# Side-chain choices for a minibinder against a DUF4440 protein

A phenylalanine stands on one strand of the target, a DUF4440 domain-containing protein, with isoleucines and a leucine for neighbors. In the starting design, a 72-residue minibinder lays its second and third helices across this greasy patch.

The target sequence: MKELLVTYYKGFAQKANWEQTLDEDFVFIMNDGEPLLGKQAYVKMCRNFCKSYQTMRVNQTIIEGDNAFVLGNYDWILPDGSTQSGNVAEIWKAENGLLKELKIYFHK

The starting binder: SMTIDRKADANPYEQAIAALRRLVEFKRRAGAEFFSDPESPVAQFFARLVKRAPPEHKAKLQELLDELLSKN

That phenylalanine is the target's F69. Every structure and binding effect here is a model's prediction, and none is an experimental finding. All mutations are in the binder, and each mutant is built on and compared with the incumbent, the best design so far.

1. How would the binder fare with L49->D, at a helix 3 leucine that only grazes target I62 and E64? It is predicted to do far worse than the start, which remains the incumbent. The mutant cannot be placed reliably on the target. Aspartate may be repelled by E64, or may unsettle the binder's own fold.

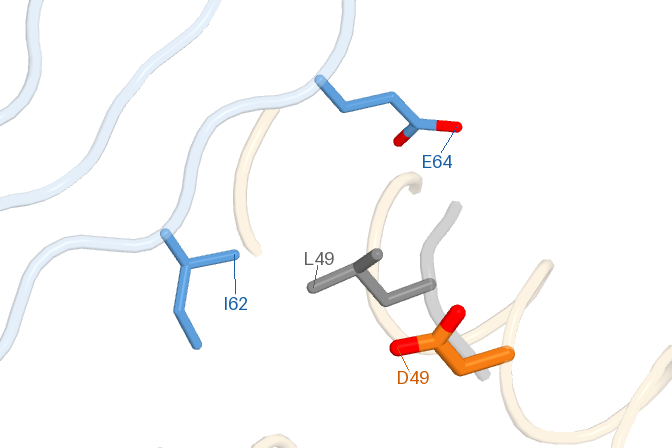
L49->D beside target I62 and E64, with the old side chain in gray, the new one in orange and target residues in blue. These views use one predicted model apiece and draw its polar contacts as dashes; only those that persist from model to model count as bonds in the text.

2. Does K7->Q, at a helix 1 lysine with no lasting target contact, make the binder less sticky? No, it is predicted to be stickier, and becomes the incumbent. Q7 hydrogen-bonds to the backbone of target V58, N59 and T61 and to the T61 side chain. Nearby, binder I4 meets target V58, A8 meets I63, and D5 forms a salt bridge with K2. Glutamine's amide, both donor and acceptor, probably fastens helix 1 to this strand.

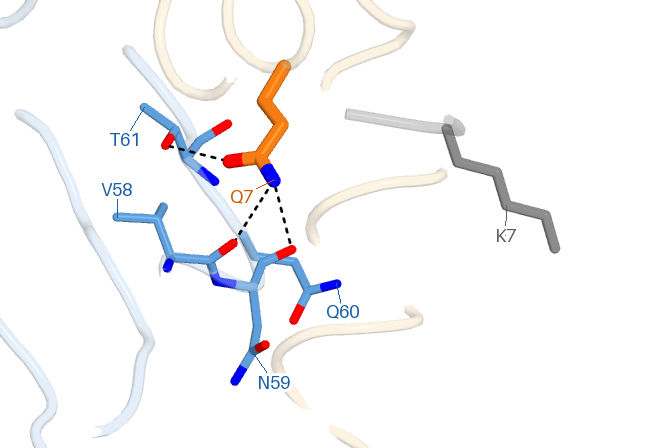
K7->Q with target V58, N59, Q60 and T61, the old binder laid onto the new pose.

3. Would F35->D hurt, given that this loop phenylalanine rests on target A89 and Y105? Yes, it is predicted to hurt badly, and F35 stays. No dependable binding arrangement emerges, plausibly because a small, charged group cannot replace a ring on that nonpolar surface.

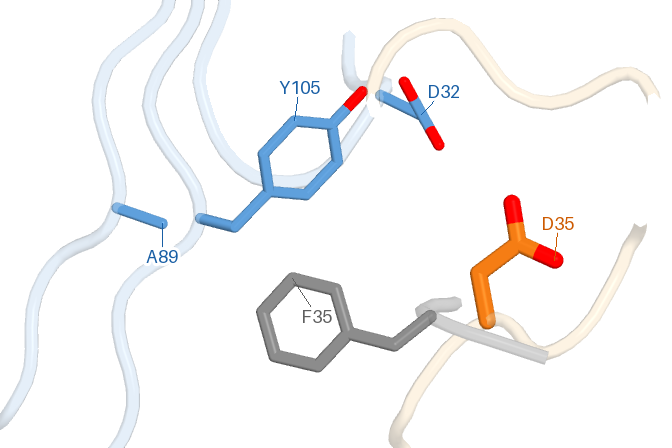
F35->D near target D32, A89 and Y105, the mutant laid onto the earlier design's pose.

4. Were the binder to carry F34->E, replacing the adjacent loop ring that leans on target Y105, how would it fare? Better, by prediction, so the mutation is kept. E34 still lies against Y105 and adds a hydrogen bond to target H107, suggesting that a polar tip is more useful here than a ring.

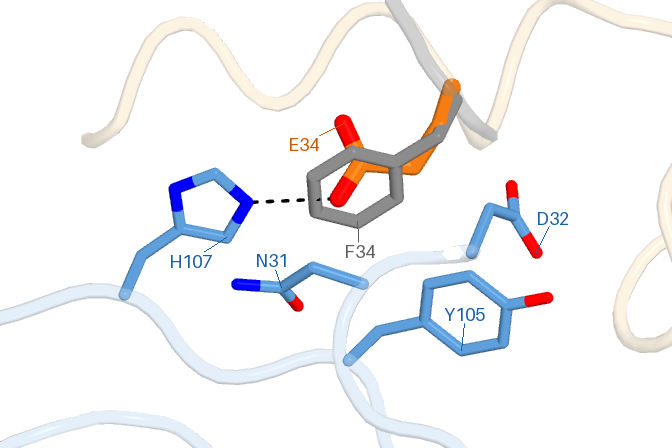
F34->E with target N31, D32, Y105 and H107.

5. Binder D9 forms a salt bridge with target K2, while V42 in helix 3 nestles against target F69, I91 and Y105. Do D9->L and V42->E together make the binder less sticky? Yes, far less in the prediction, and both are dropped. The modelled complex is too uncertain to read. Burying a charge and losing a salt bridge could each contribute, but this pair cannot separate them.

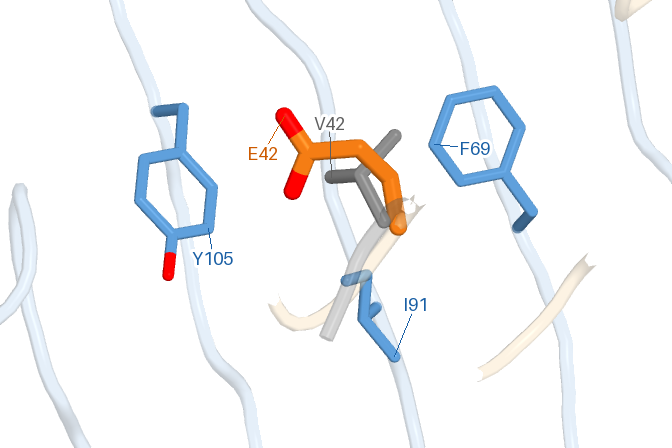
V42->E with target F69, I91 and Y105.

6. Would D5->E with F26->I hurt? D5 in helix 1 pairs with target K2, and F26 in helix 2 covers target N87, V88 and H107. No, the pair is expected to help, and both carry forward. E5 touches target K2 and V6 without the salt bridge, I26 retains N87 and H107, and some packing is lost elsewhere. These contacts do not explain the gain, and neither mutation can claim it alone.

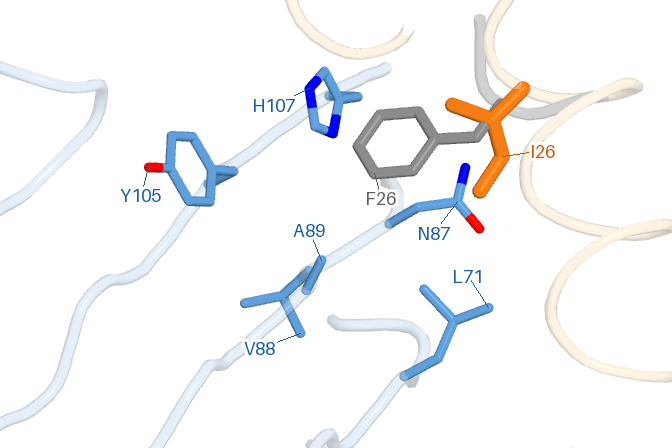
F26->I among target L71, N87, V88, A89, Y105 and H107.

7. How would Q7->Y fare, replacing the glutamine bonded to target V58, N59 and T61? The prediction is worse than the incumbent, so Q7 stays. Tyrosine lies along the same residues but keeps only the hydrogen bond to the N59 backbone. Its bulk seems a poor trade for the amide's bonding pattern.

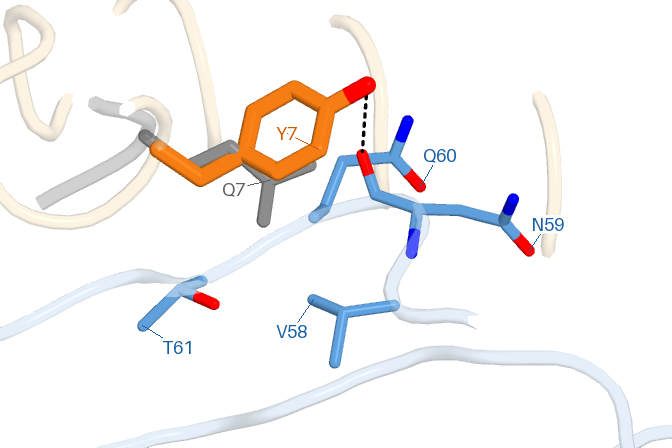
Q7->Y along target V58, N59, Q60 and T61.

8. With S40->N, at a loop serine that has no steady target partner, does the binder become less sticky? No, it is modelled as stickier and takes over as incumbent. N40 merely brushes target D32 and Y105, while binder I4 regains target L5 and V6, and binder R29 hydrogen-bonds to target N87. The benefit may be indirect, perhaps through the loop's shape.

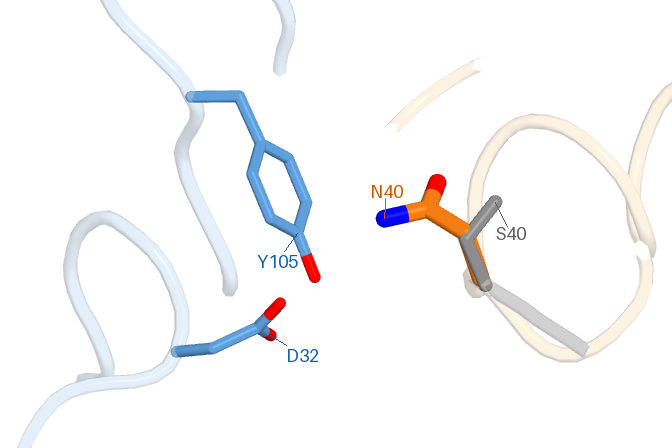
S40->N near target D32 and Y105.

9. In helix 2, R22 lies against target N59 and L71 and hydrogen-bonds to Q60, while I26 touches target N87 and H107. Would R22->S with I26->F hurt? Yes, it is predicted to, and neither is kept. The ring reaches further, to target L71, V88 and A89, but serine hardly engages and binder Q7 loses hydrogen bonds. A loosened helix 1 may be the cost, though either mutation could be responsible.

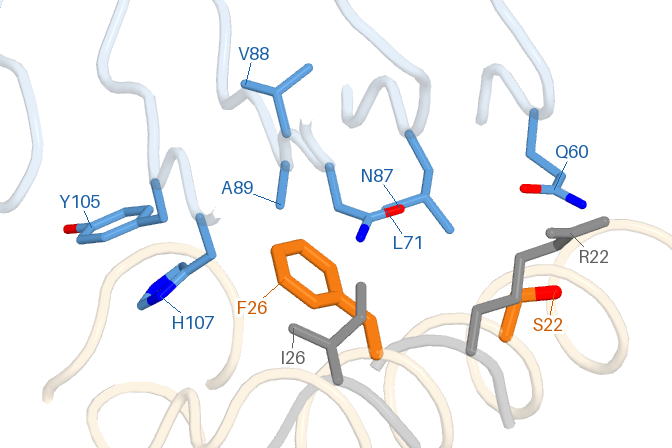
R22->S and I26->F with target residues including Q60, L71, N87 and H107.

10. Were helix 2 to carry A19->S, where alanine sits against target Q60, how would the binder fare? It is predicted to be on par with the incumbent, which stays. Serine keeps Q60 and also touches target F69, and is probably small enough to fit much as alanine does.

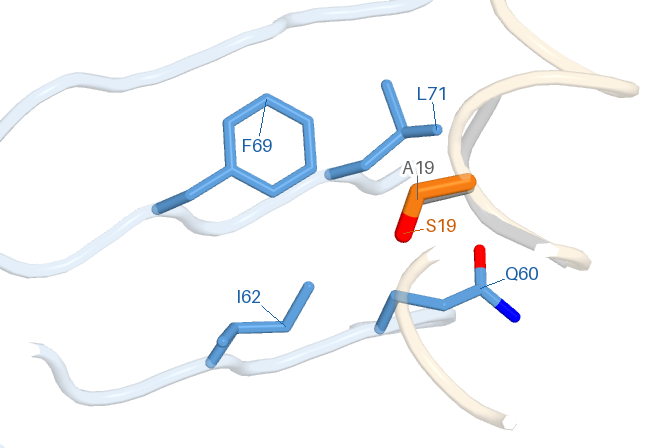
A19->S with target Q60, I62, F69 and L71.

11. Does F46->Y, at a helix 3 ring pressed against target I62 and F69, make the binder less sticky? Yes, predicted binding is far weaker, and F46 stays. Tyrosine keeps F69 but loses I62, and binder Q7 loses part of its hold on target Q60 and T61. The added hydroxyl probably fits poorly in this greasy spot and shifts the binder.

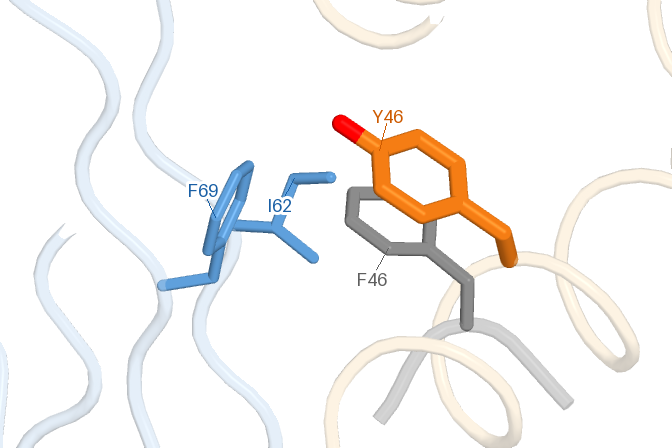
F46->Y against target I62 and F69.

12. Would A18->V hurt, at another helix 2 alanine touching target Q60? No real effect is predicted, and the incumbent stands. Valine only skims Q60, so its extra carbons appear to find nothing useful to cover.

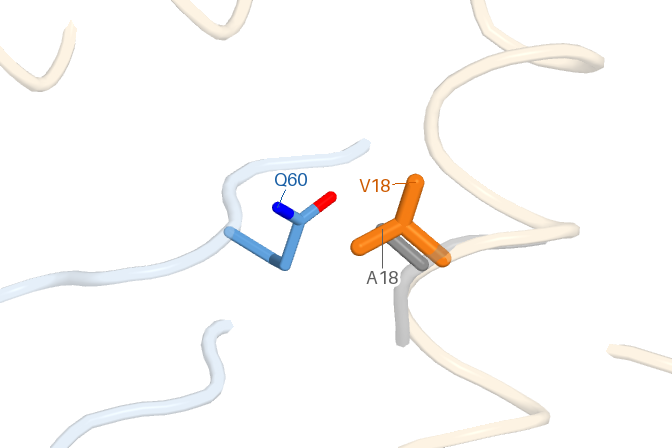
A18->V beside target Q60.

13. How would the binder fare with N40->Q, lengthening the loop residue that brushes target D32 and Y105? It is expected to do worse, so N40 stays. Glutamine hydrogen-bonds to Y105, but binder E34 loses that same tyrosine, F35 loses target A89, and R29 loses its bond to target N87. The longer side chain seems to gain its contact at its neighbors' expense.

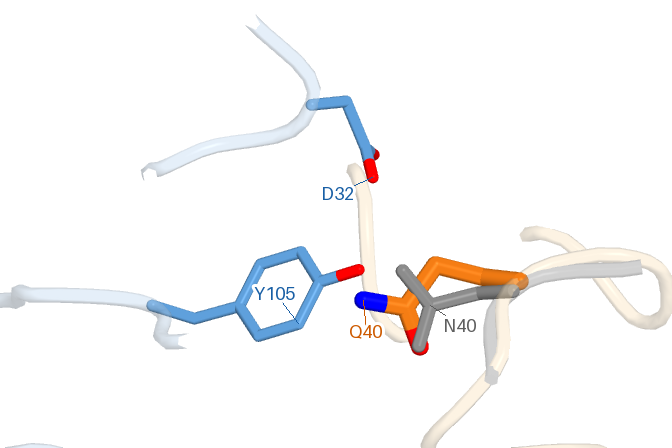
N40->Q with target D32 and Y105.

14. Is the binder less sticky with I4->L, where the helix 1 isoleucine tucks among target L5, V6, Y9, V58 and T61? No, it is modelled as about equally sticky, and I4 is retained. Leucine keeps all those partners except V58, suggesting that this largely nonpolar pocket accepts either shape.

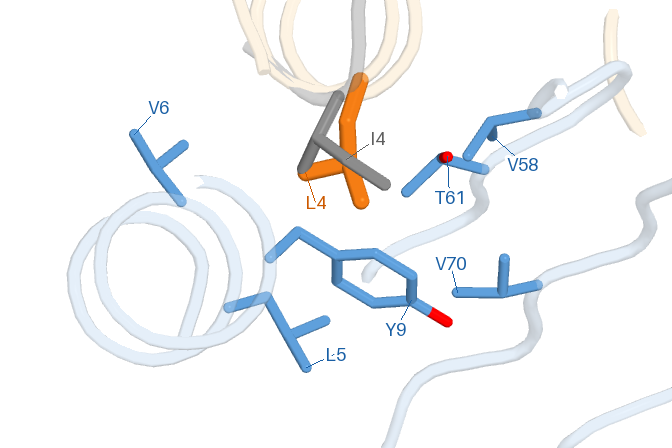
I4->L among target L5, V6, Y9, V58, T61 and V70.

15. Would R22->T hurt, removing the arginine that spans target N59, Q60 and L71? No, little change is expected, and the incumbent stays. Threonine holds on to L71 alone, which implies that arginine's charge and its hydrogen bond to Q60 are dispensable.

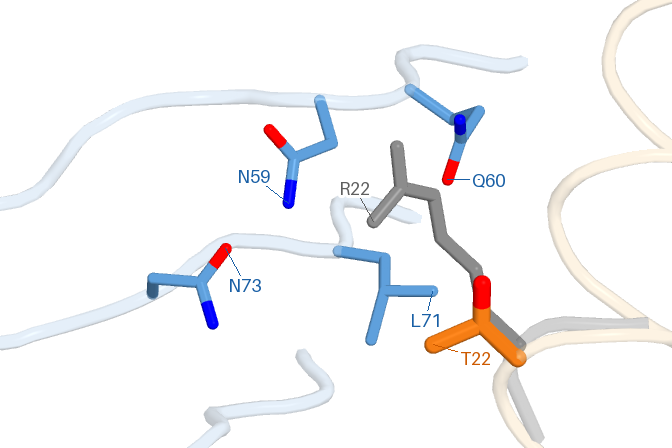
R22->T with target N59, Q60, L71 and N73.

16. Were the binder to carry L49->I, at the leucine lightly touching target I62 and E64, how would it fare? About level with the incumbent, by prediction, so L49 stays. Isoleucine rests against E64. Set beside the aspartate mutant, this suggests that nonpolar character matters more here than exact shape.

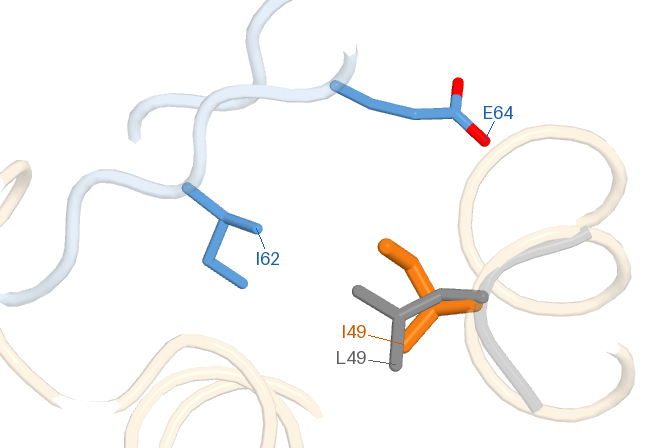
L49->I beside target I62 and E64.

17. Do R22->S and N40->F make the binder less sticky, given that R22 contacts target N59, Q60 and L71, and N40 grazes target D32 and Y105? Yes, predicted binding weakens, and both are dropped. Serine makes only faint contact, while F40 settles on Y105 and binder E34 and F35 lose it. Crowding in the loop is plausible, but R22->S is never tried alone and may share the blame.

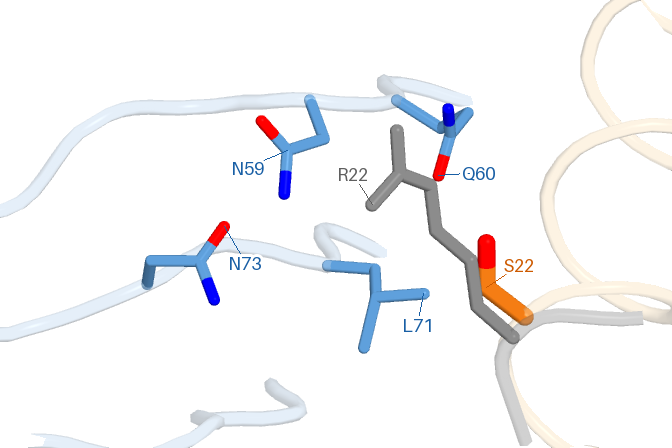
R22->S with target N59, Q60, L71 and N73.

18. Would I4->H hurt, in the pocket lined by target L5, V6, Y9, V58 and T61? Yes, it is predicted to hurt, and I4 stays. Histidine keeps only V58, and binder Q7 loses its bond to the target T61 backbone. Unlike leucine, a polar ring probably cannot seat helix 1 in this pocket.

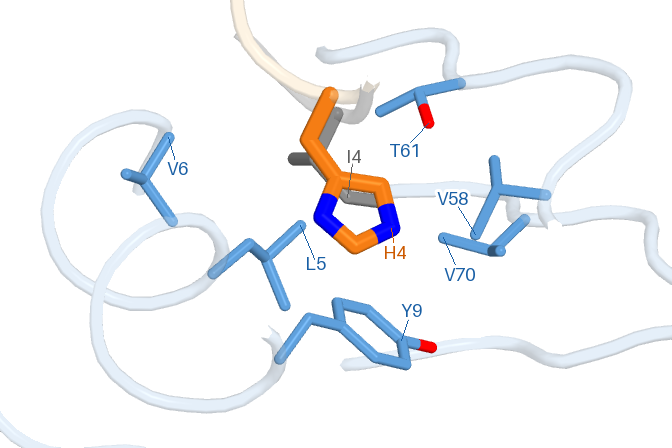
I4->H among target L5, V6, Y9, V58, T61 and V70.

19. How would A8->R fare, at a helix 1 alanine fitted against target K2 and I63? Worse than the incumbent, the model predicts, so A8 stays. Arginine loses I63 and brings its positive charge close to K2, whose salt bridge with binder D9 disappears. Repulsion and bulk are the likely causes.

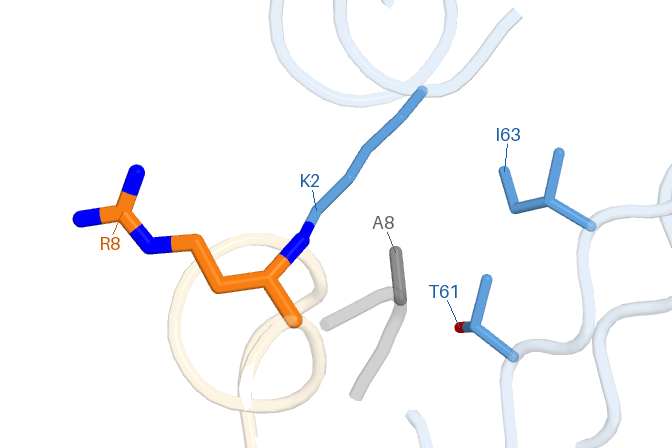
A8->R with target K2, T61 and I63.

The best design overall is mutant 8, which carries D5->E, K7->Q, F26->I, F34->E and S40->N and is predicted to bind far better than the start.

Its sequence: SMTIERQADANPYEQAIAALRRLVEIKRRAGAEEFSDPENPVAQFFARLVKRAPPEHKAKLQELLDELLSKN

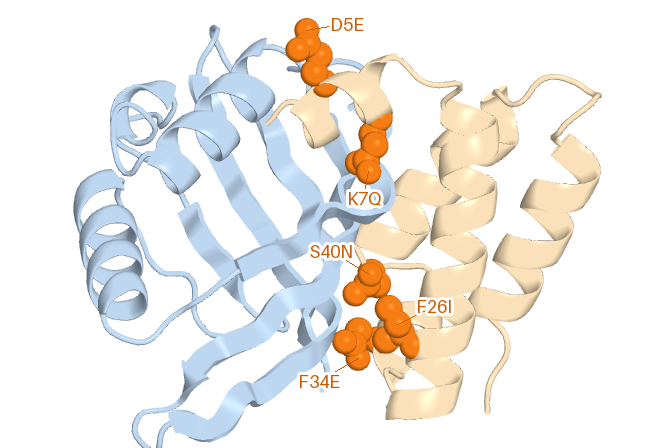
The whole final complex, with the target in pale blue, the binder in pale orange and side chains that differ from the start as orange spheres.

The predictions favor a binder with a nonpolar center: V42, F45 and F46 over the target's I62, F69 and I91 patch, and F35 on target A89 and Y105. On helix 1 they favor isoleucine or leucine at position 4, a glutamine at 7 to bond with the target's strand backbone, and a small residue at 8. Polar contacts suit the rim, where binder E34 meets target H107, D9 pairs with target K2, and R48 and R52 pair with target E64, though those arginines are never varied. Asparagine does best of the residues tried at binder position 40, while positions 18, 19 and 22 tolerate valine, serine and threonine respectively.

The predictions disfavor aspartate at binder positions 35 and 49, a hydroxyl on the ring at 46, histidine at 4, tyrosine at 7 and a positive charge beside target K2. A charge at binder position 42 is also suspect, as is any side chain at 40 large enough to push its loop neighbors off the target.